The target was a cupin from Actinomycetes, and the sequence used may represent a single domain of the protein. The binding site comprised helical segments and neighbouring loops, with a small contribution from a strand, and presented both hydrophobic and polar side chains.

Target sequence: MTTTAPVFRSATDDVVGNERASMHLLFDASDTAGALSSLEVRLDAGVDGAAPHFHRQSSEMFYVIEGGLRLMAGDEIVTVEAGAAVSIPRLMPHAFGAVPDAAARVLIVLTPGVERFEYFRLLSRIQAGEATFEELAAAQEPYDNHFVDAPAWWSDRQSSRG

Starting minibinder, 94 residues: GYRLEYEYEEDRERGRVRIRLRLSNERGESVEVEFFVEDGKVVEIRIRASSERFKRRLARLLRNPLDDDVFVQLAYMIDFYRDAFVAALRRILE

Predicted structure:
Amino acid sequence: MTTTAPVFRSATDDVVGNERASMHLLFDASDTAGALSSLEVRLDAGVDGAAPHFHRQSSEMFYVIEGGLRLMAGDEIVTVEAGAAVSIPRLMPHAFGAVPDAAARVLIVLTPGVERFEYFRLLSRIQAGEATFEELAAAQEPYDNHFVDAPAWWSDRQSSRG
Amino acid sequence: GYRLEYEYEEDRERGRVRIRLRLSNERGESVEVEFFVEDGKVVEIRIRASSERFKRRLARLLRNPLDDDVFVQLAYMIDFYRDAFVAALRRILE
Repeated sequence: MTTTAPVFRSATDDVVGNERASMHLLFDASDTAGALSSLEVRLDAGVDGAAPHFHRQSSEMFYVIEGGLRLMAGDEIVTVEAGAAVSIPRLMPHAFGAVPDAAARVLIVLTPGVERFEYFRLLSRIQAGEATFEELAAAQEPYDNHFVDAPAWWSDRQSSRG
Repeated sequence: GYRLEYEYEEDRERGRVRIRLRLSNERGESVEVEFFVEDGKVVEIRIRASSERFKRRLARLLRNPLDDDVFVQLAYMIDFYRDAFVAALRRILE
């Protein structure tokens, strides 16, 4: 069989995380024959999303559905308001979180897709204390997620809180 | 139970950050790590513990494969990862 069927996701299927930060896992790479992967992230006001990292294989689009997203893209740190988008090329370090005074909902699309939903489930389990940092470190290479130091980003996050 | 203490200090003029994590239990057992970061690099790690055995266990945790860069990156997000840090450090005390 050489034909890929469409895949459907409801608004409530495959959501991981907690009340302050959650991910709605939309399409993994296998759902799209590697063309893309996608998720929606919801963050309460001031809540951090992804720590600074880059991908070797995928470009990444952020589209802000609601609220405001603080985002690091390479050397720049910007606020992305609802209706706006940012494109992150491969190898570019990035990080994001909700602005201090508003929640954020953001659609994320990565192309080409890498099979990453188990990585996001691992992050949720780590957040809940149910998995270890050793598991997270071991997951970086297989899931093409590579942490980087970004002191300017953390300085920005800390001063916006206080 | 367990109690996690977290401190963050930044000297923006010198580009220095200090991050301290300490886990303790009701029996007075504890482990503590301090990271000193300059220009985005960990330049010093200090380890303290209530016993030499716990100190050695913490040192092993930090050497591999969870290196100081991963630990420090997630420590910046302590409000998010508090339970994960408690879990990681309490295994040293157990």

In the starting model, the binder's second and third helices lay against target residues including Ile126, Phe133, Phe147 and Trp154, while its first strand and the following loop reached Ser155, Gln158 and Ser159. All structures and outcomes described here were computed, and none was tested experimentally. Each design was made from, and compared with, the best design so far, termed the baseline.

## Design 1: D79A

D79A was predicted to be strongly damaging. Asp79, in the binder's third helix, had formed a salt bridge with target Arg161. Alanine cannot pair with a positive charge, which may explain why the complex could no longer be modelled reliably.

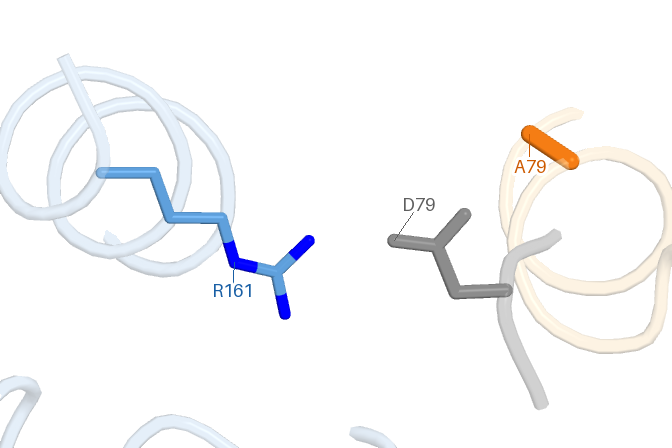
D79A near target Arg161, overlaid on the baseline pose, with the old side chain in gray, the new one in orange and the target residue in blue. Throughout, dashed lines are the polar contacts of just the one model drawn; the discussion ignores those that don't recur across predictions.

## Design 2: L66R and F80L

Together, L66R and F80L were predicted to be damaging. Leu66, in the binder's second helix, had rested against target Phe133, and Phe80, in the third, against target Ala21, Val47 and Gln127. One mutation put a charge at a hydrophobic contact and the other shrank a side chain. Either could have caused the uncertain placement of the binder that followed.

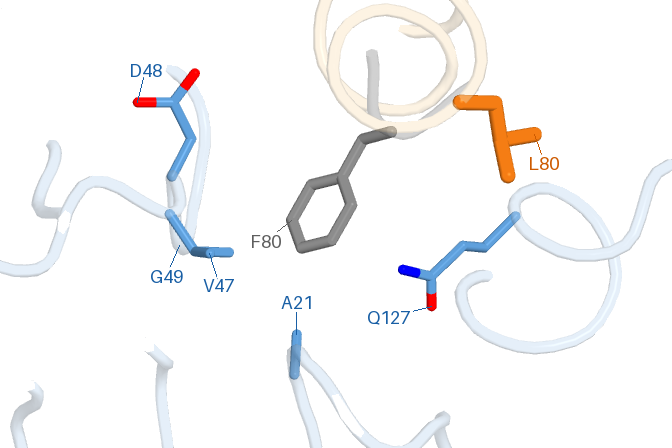
F80L with target Ala21, Val47, Asp48, Gly49 and Gln127.

## Design 3: R12L

A damaging effect was predicted for R12L. From a binder loop, Arg12 had hydrogen-bonded to target Ser155 and Ser159. No dependable binding mode emerged with leucine, whose nonpolar side chain was probably a poor partner for these hydroxyl groups.

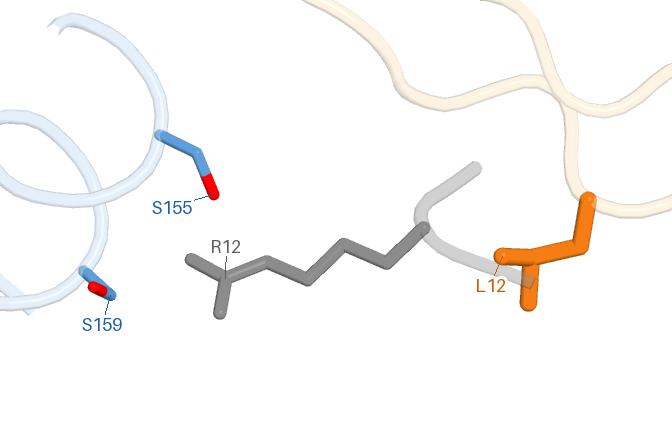
R12L overlaid on the baseline pose, beside target Ser155 and Ser159.

## Design 4: Y8P and R91Q

The combination of Y8P and R91Q was predicted to be severely damaging. Binder Tyr8 had packed against target Gln158, whereas Arg91, in the third helix, only grazed target Thr132. The new complex was poorly defined. Proline lacks a backbone amide hydrogen and may have disrupted the binder's first strand, although its effect was not separated from that of R91Q.

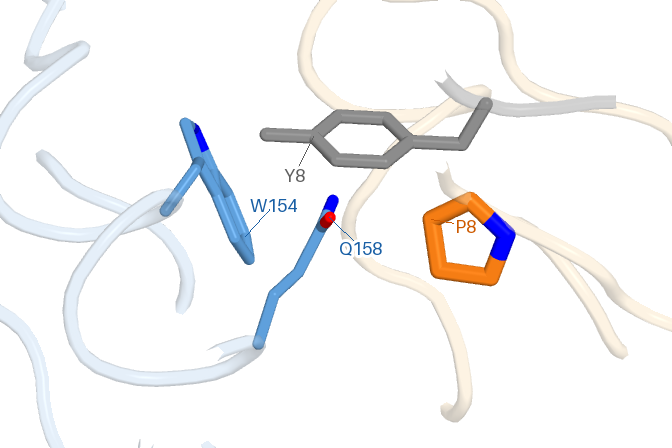
Y8P with target Trp154 and Gln158.

## Design 5: R12E and G40A

Pairing R12E with G40A was predicted to be damaging. The first mutation reversed the charge facing target Ser155 and Ser159, and the second added a methyl group where a binder loop skirted target Asp149 and Pro151. Without a trustworthy model of the complex, the loss could not be traced to either loop.

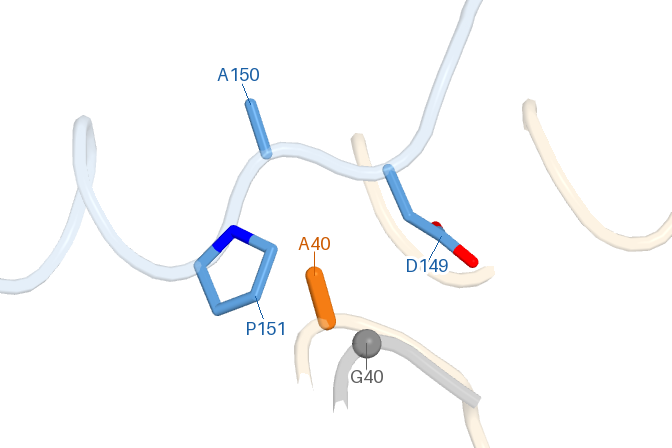
G40A overlaid on the baseline pose, near target Asp149, Ala150 and Pro151.

## Design 6: Y81S

Y81S was predicted to be highly damaging. Tyr81, in the binder's third helix, had lain against target Ile126 and Gln127, and with serine the binder had no well-defined position. This baseline may have depended on packing that so short a side chain could not supply.

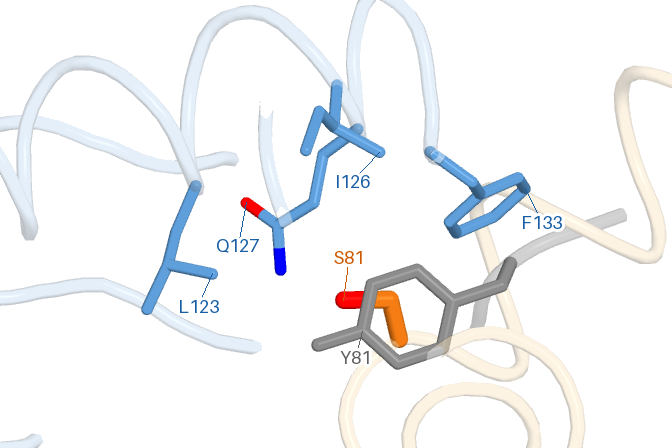
Y81S with target Leu123, Ile126, Gln127 and Phe133.

## Design 7: A84L and R91K

The prediction for A84L with R91K was strongly damaging. Binder Ala84 had sat against target Ile126 and Phe133, while binder Arg91 lay at the margin, near target Thr132. No convincing complex was obtained. Since lysine preserved the charge, crowding by leucine seemed the likelier cause, but neither mutation was tested alone.

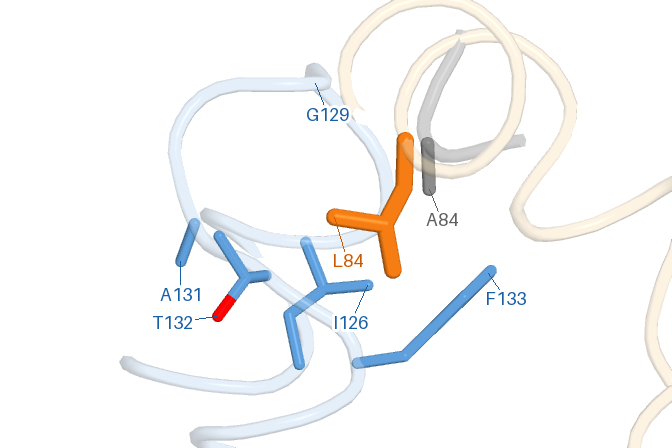
A84L overlaid on the baseline pose, with target Ile126, Gly129, Ala131, Thr132 and Phe133.

## Design 8: Y76E

Y76E was predicted to be very damaging. Tyr76, at the end of the binder's second helix, had packed against target Trp154. Glutamate offered a charge in place of an aromatic surface, presumably a poor match for the indole ring, and the binder could not be placed reliably.

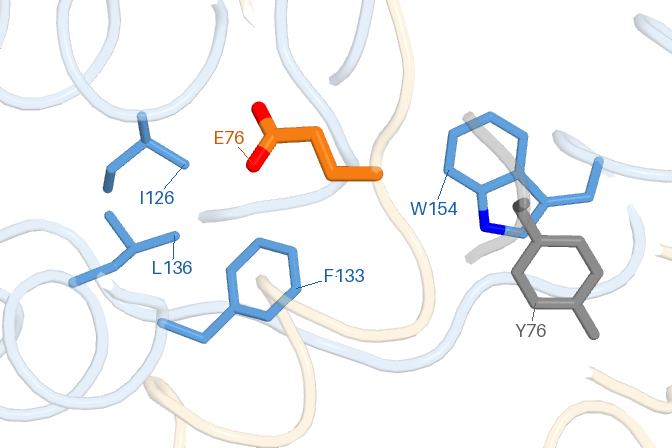
Y76E overlaid on the baseline pose, with target Ile126, Phe133, Leu136 and Trp154.

## Design 9: G40L

A severely damaging effect was predicted for G40L. Binder Gly40 had only brushed target Asp149 and Pro151, so lost contacts hardly explained why the binding mode became uncertain. The loop may have lacked room for a side chain, or needed a backbone conformation that favors glycine.

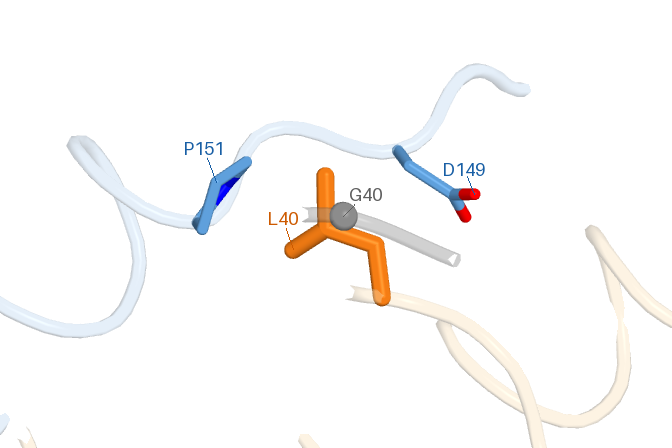
G40L with target Asp149 and Pro151.

## Design 10: D69R and F80L

D69R combined with F80L was predicted to be strongly advantageous. Asp69, in the binder's second helix, had held a negative charge close to that of target Asp149. Arg69 instead formed a salt bridge with that residue, packed against target Phe147 and hydrogen-bonded to the Phe147 backbone. Binder Leu80 retained contact with target Ala21 and Gln127, though not Val47 in this model.

Turning repulsion into attraction was the most plausible source of the gain, particularly as F80L had also appeared in the damaging Design 2, but D69R was not tested alone. Both mutations entered the baseline.

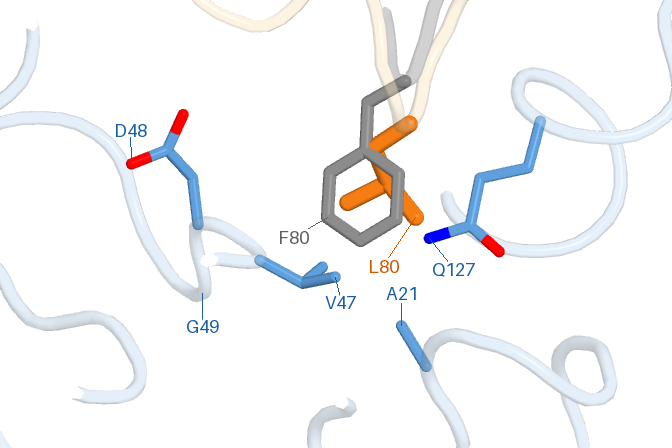
F80L among target Ala21, Val47, Asp48, Gly49 and Gln127.

## Design 11: D79E

D79E was predicted to be tolerated, with essentially no change. In the new baseline, binder Asp79 made a backbone hydrogen bond to target Arg20, and Glu79 formed a salt bridge with the same residue. One polar interaction apparently stood in for another, and Asp79 was retained.

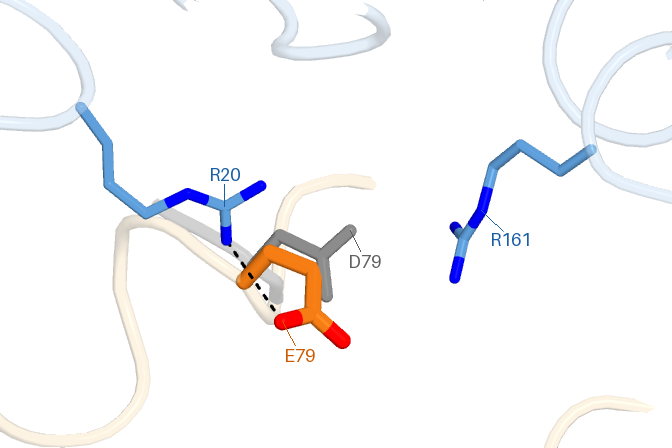
D79E with target Arg20 and Arg161.

## Design 12: A84V and F85L

A84V and F85L were jointly predicted to be highly damaging. Both binder positions still touched target Phe133, and Val84 reached target Gln127 as well as Ile126. However, the binder shifted, and its Ala87 lost contact with target Gly129. Extra bulk at position 84, loss of the ring at 85, or both may have altered how the third helix was seated.

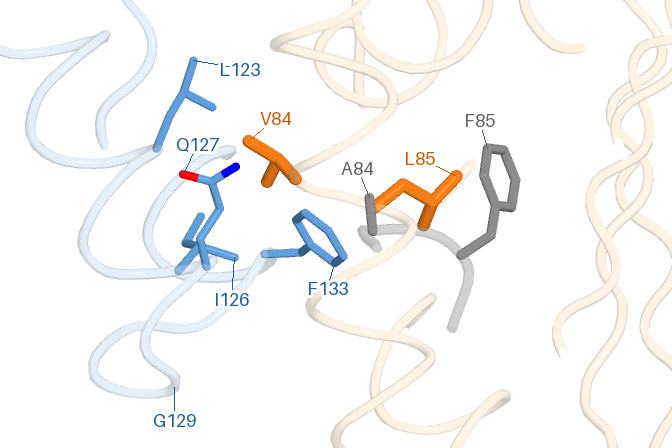
A84V and F85L with target Leu123, Ile126, Gln127, Gly129 and Phe133.

## Design 13: D79P

For D79P, the predicted effect was strongly damaging. Binder Asp79 had made a backbone hydrogen bond to target Arg20, whereas the mutant gave no credible complex. Proline removes both the acidic group and the amide hydrogen, and it may also have constrained the start of the third helix unfavorably.

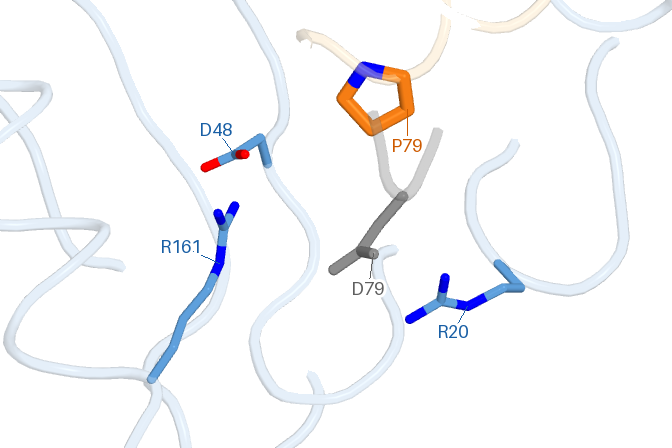
D79P overlaid on the baseline pose, near target Arg20, Asp48 and Arg161.

## Design 14: D67V

D67V was predicted to be highly advantageous. Asp67, in the binder's second helix, had made only glancing contact with target Ala137. Val67 packed against target Glu134, as did binder Leu61 in a newly formed contact. Removing a carboxylate near this glutamate probably eased repulsion and let nonpolar groups approach its aliphatic portion. The mutation was carried forward.

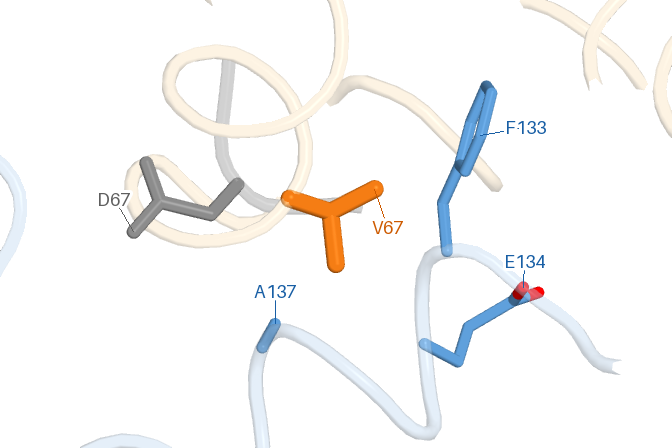
D67V with target Phe133, Glu134 and Ala137.

## Design 15: V37L and A88E

An advantageous effect was predicted for V37L with A88E. Position 37, in the binder's third strand, made no persistent target contact before or after mutation. In the third helix, Glu88 preserved the packing of alanine against target Phe133 and added a hydrogen bond to its backbone. That bond may explain the gain, although Leu37 could have acted within the binder's fold. Both mutations joined the baseline.

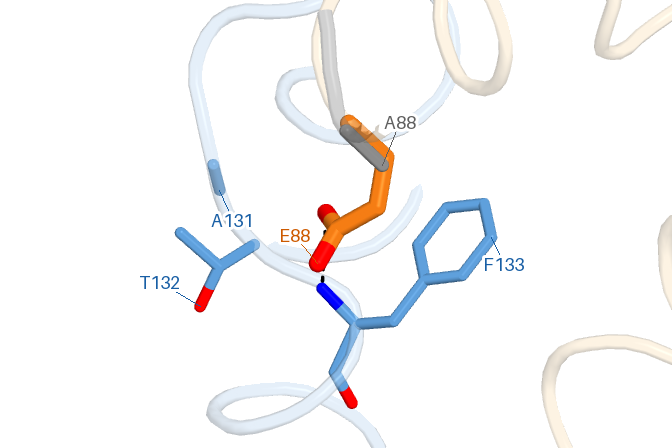
A88E with target Ala131, Thr132 and Phe133.

## Design 16: R12H and Y81N

R12H with Y81N was predicted to be tolerated, with a roughly neutral effect. Binder Arg12 by then only grazed target Ser155 and Ser159, whereas His12 hydrogen-bonded to Ser155. Binder Tyr81 had packed against target Ile126 and Gln127 and hydrogen-bonded to the latter, but Asn81 scarcely reached Gln127. Elsewhere, binder Arg91 gained contact with target Thr132, and binder Leu80 lost target Ala21.

Gains may have offset losses, or this interface may have relied less on tyrosine than the starting one did. Neither mutation was kept.

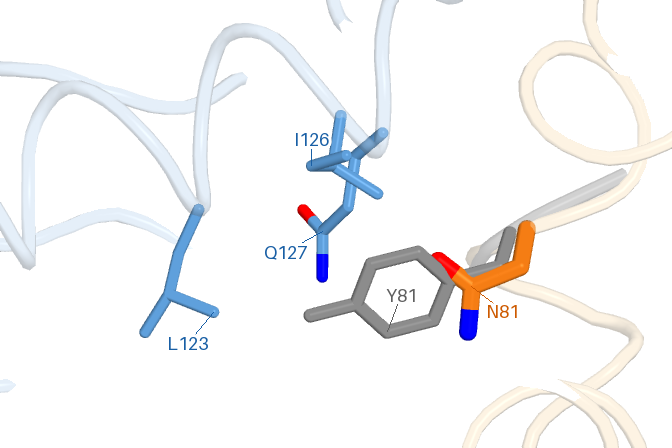
Y81N with target Leu123, Ile126 and Gln127.

## The best design and the target's preferences

Design 15 ranked best overall. It carried V37L, D67V, D69R, F80L and A88E, and its confidently modelled interface was predicted to be far better than the starting one.

Final sequence: GYRLEYEYEEDRERGRVRIRLRLSNERGESVEVEFFLEDGKVVEIRIRASSERFKRRLARLLRNPLVDRVFVQLAYMIDLYRDAFVAELRRILE

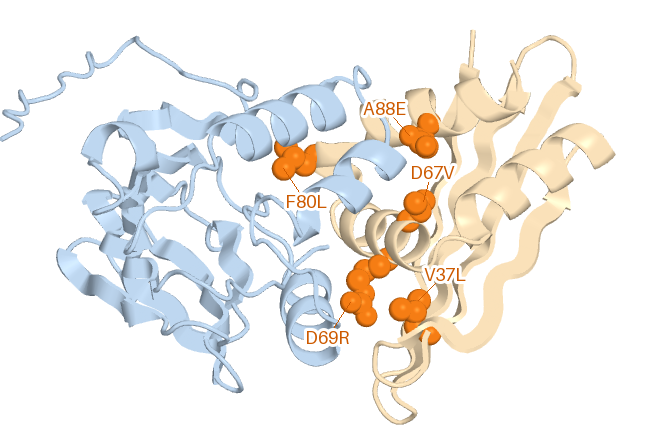
The whole final complex, with the target in pale blue, the binder in pale orange and the side chains that differ from the start as orange spheres.

The predictions favored a hydrophobic centre, with binder Val70, Phe71, Leu74, Ala84 and Phe85 around target Phe133, and binder Tyr76 and Met77 against target Trp154. Binder Gln73 added hydrogen bonds to target Trp154 and the Val148 backbone. Of these binder positions, only 76, 84 and 85 were varied, and the results pointed to an aromatic ring at 76 and, less directly, to alanine at 84 beside phenylalanine at 85.

Around this centre, the predictions favored side chains suited to the target's charges: arginine at binder position 69 opposite target Asp149, a nonpolar residue at 67 beside target Glu134, and an acidic residue at 79 near target Arg20 or Arg161. The best design also had a hydrogen-bonding glutamate at 88, and leucine at 80 and tyrosine at 81 against target Gln127, although Asn81 was tolerated alongside His12.

The predictions disfavored acidic residues facing the target's carboxylates or Trp154, leucine at binder positions 12 and 40, alanine or proline at 79, and serine at 81. Designs with paired mutations also argued, less conclusively, against proline in the first strand, arginine at 66 and added bulk at 84.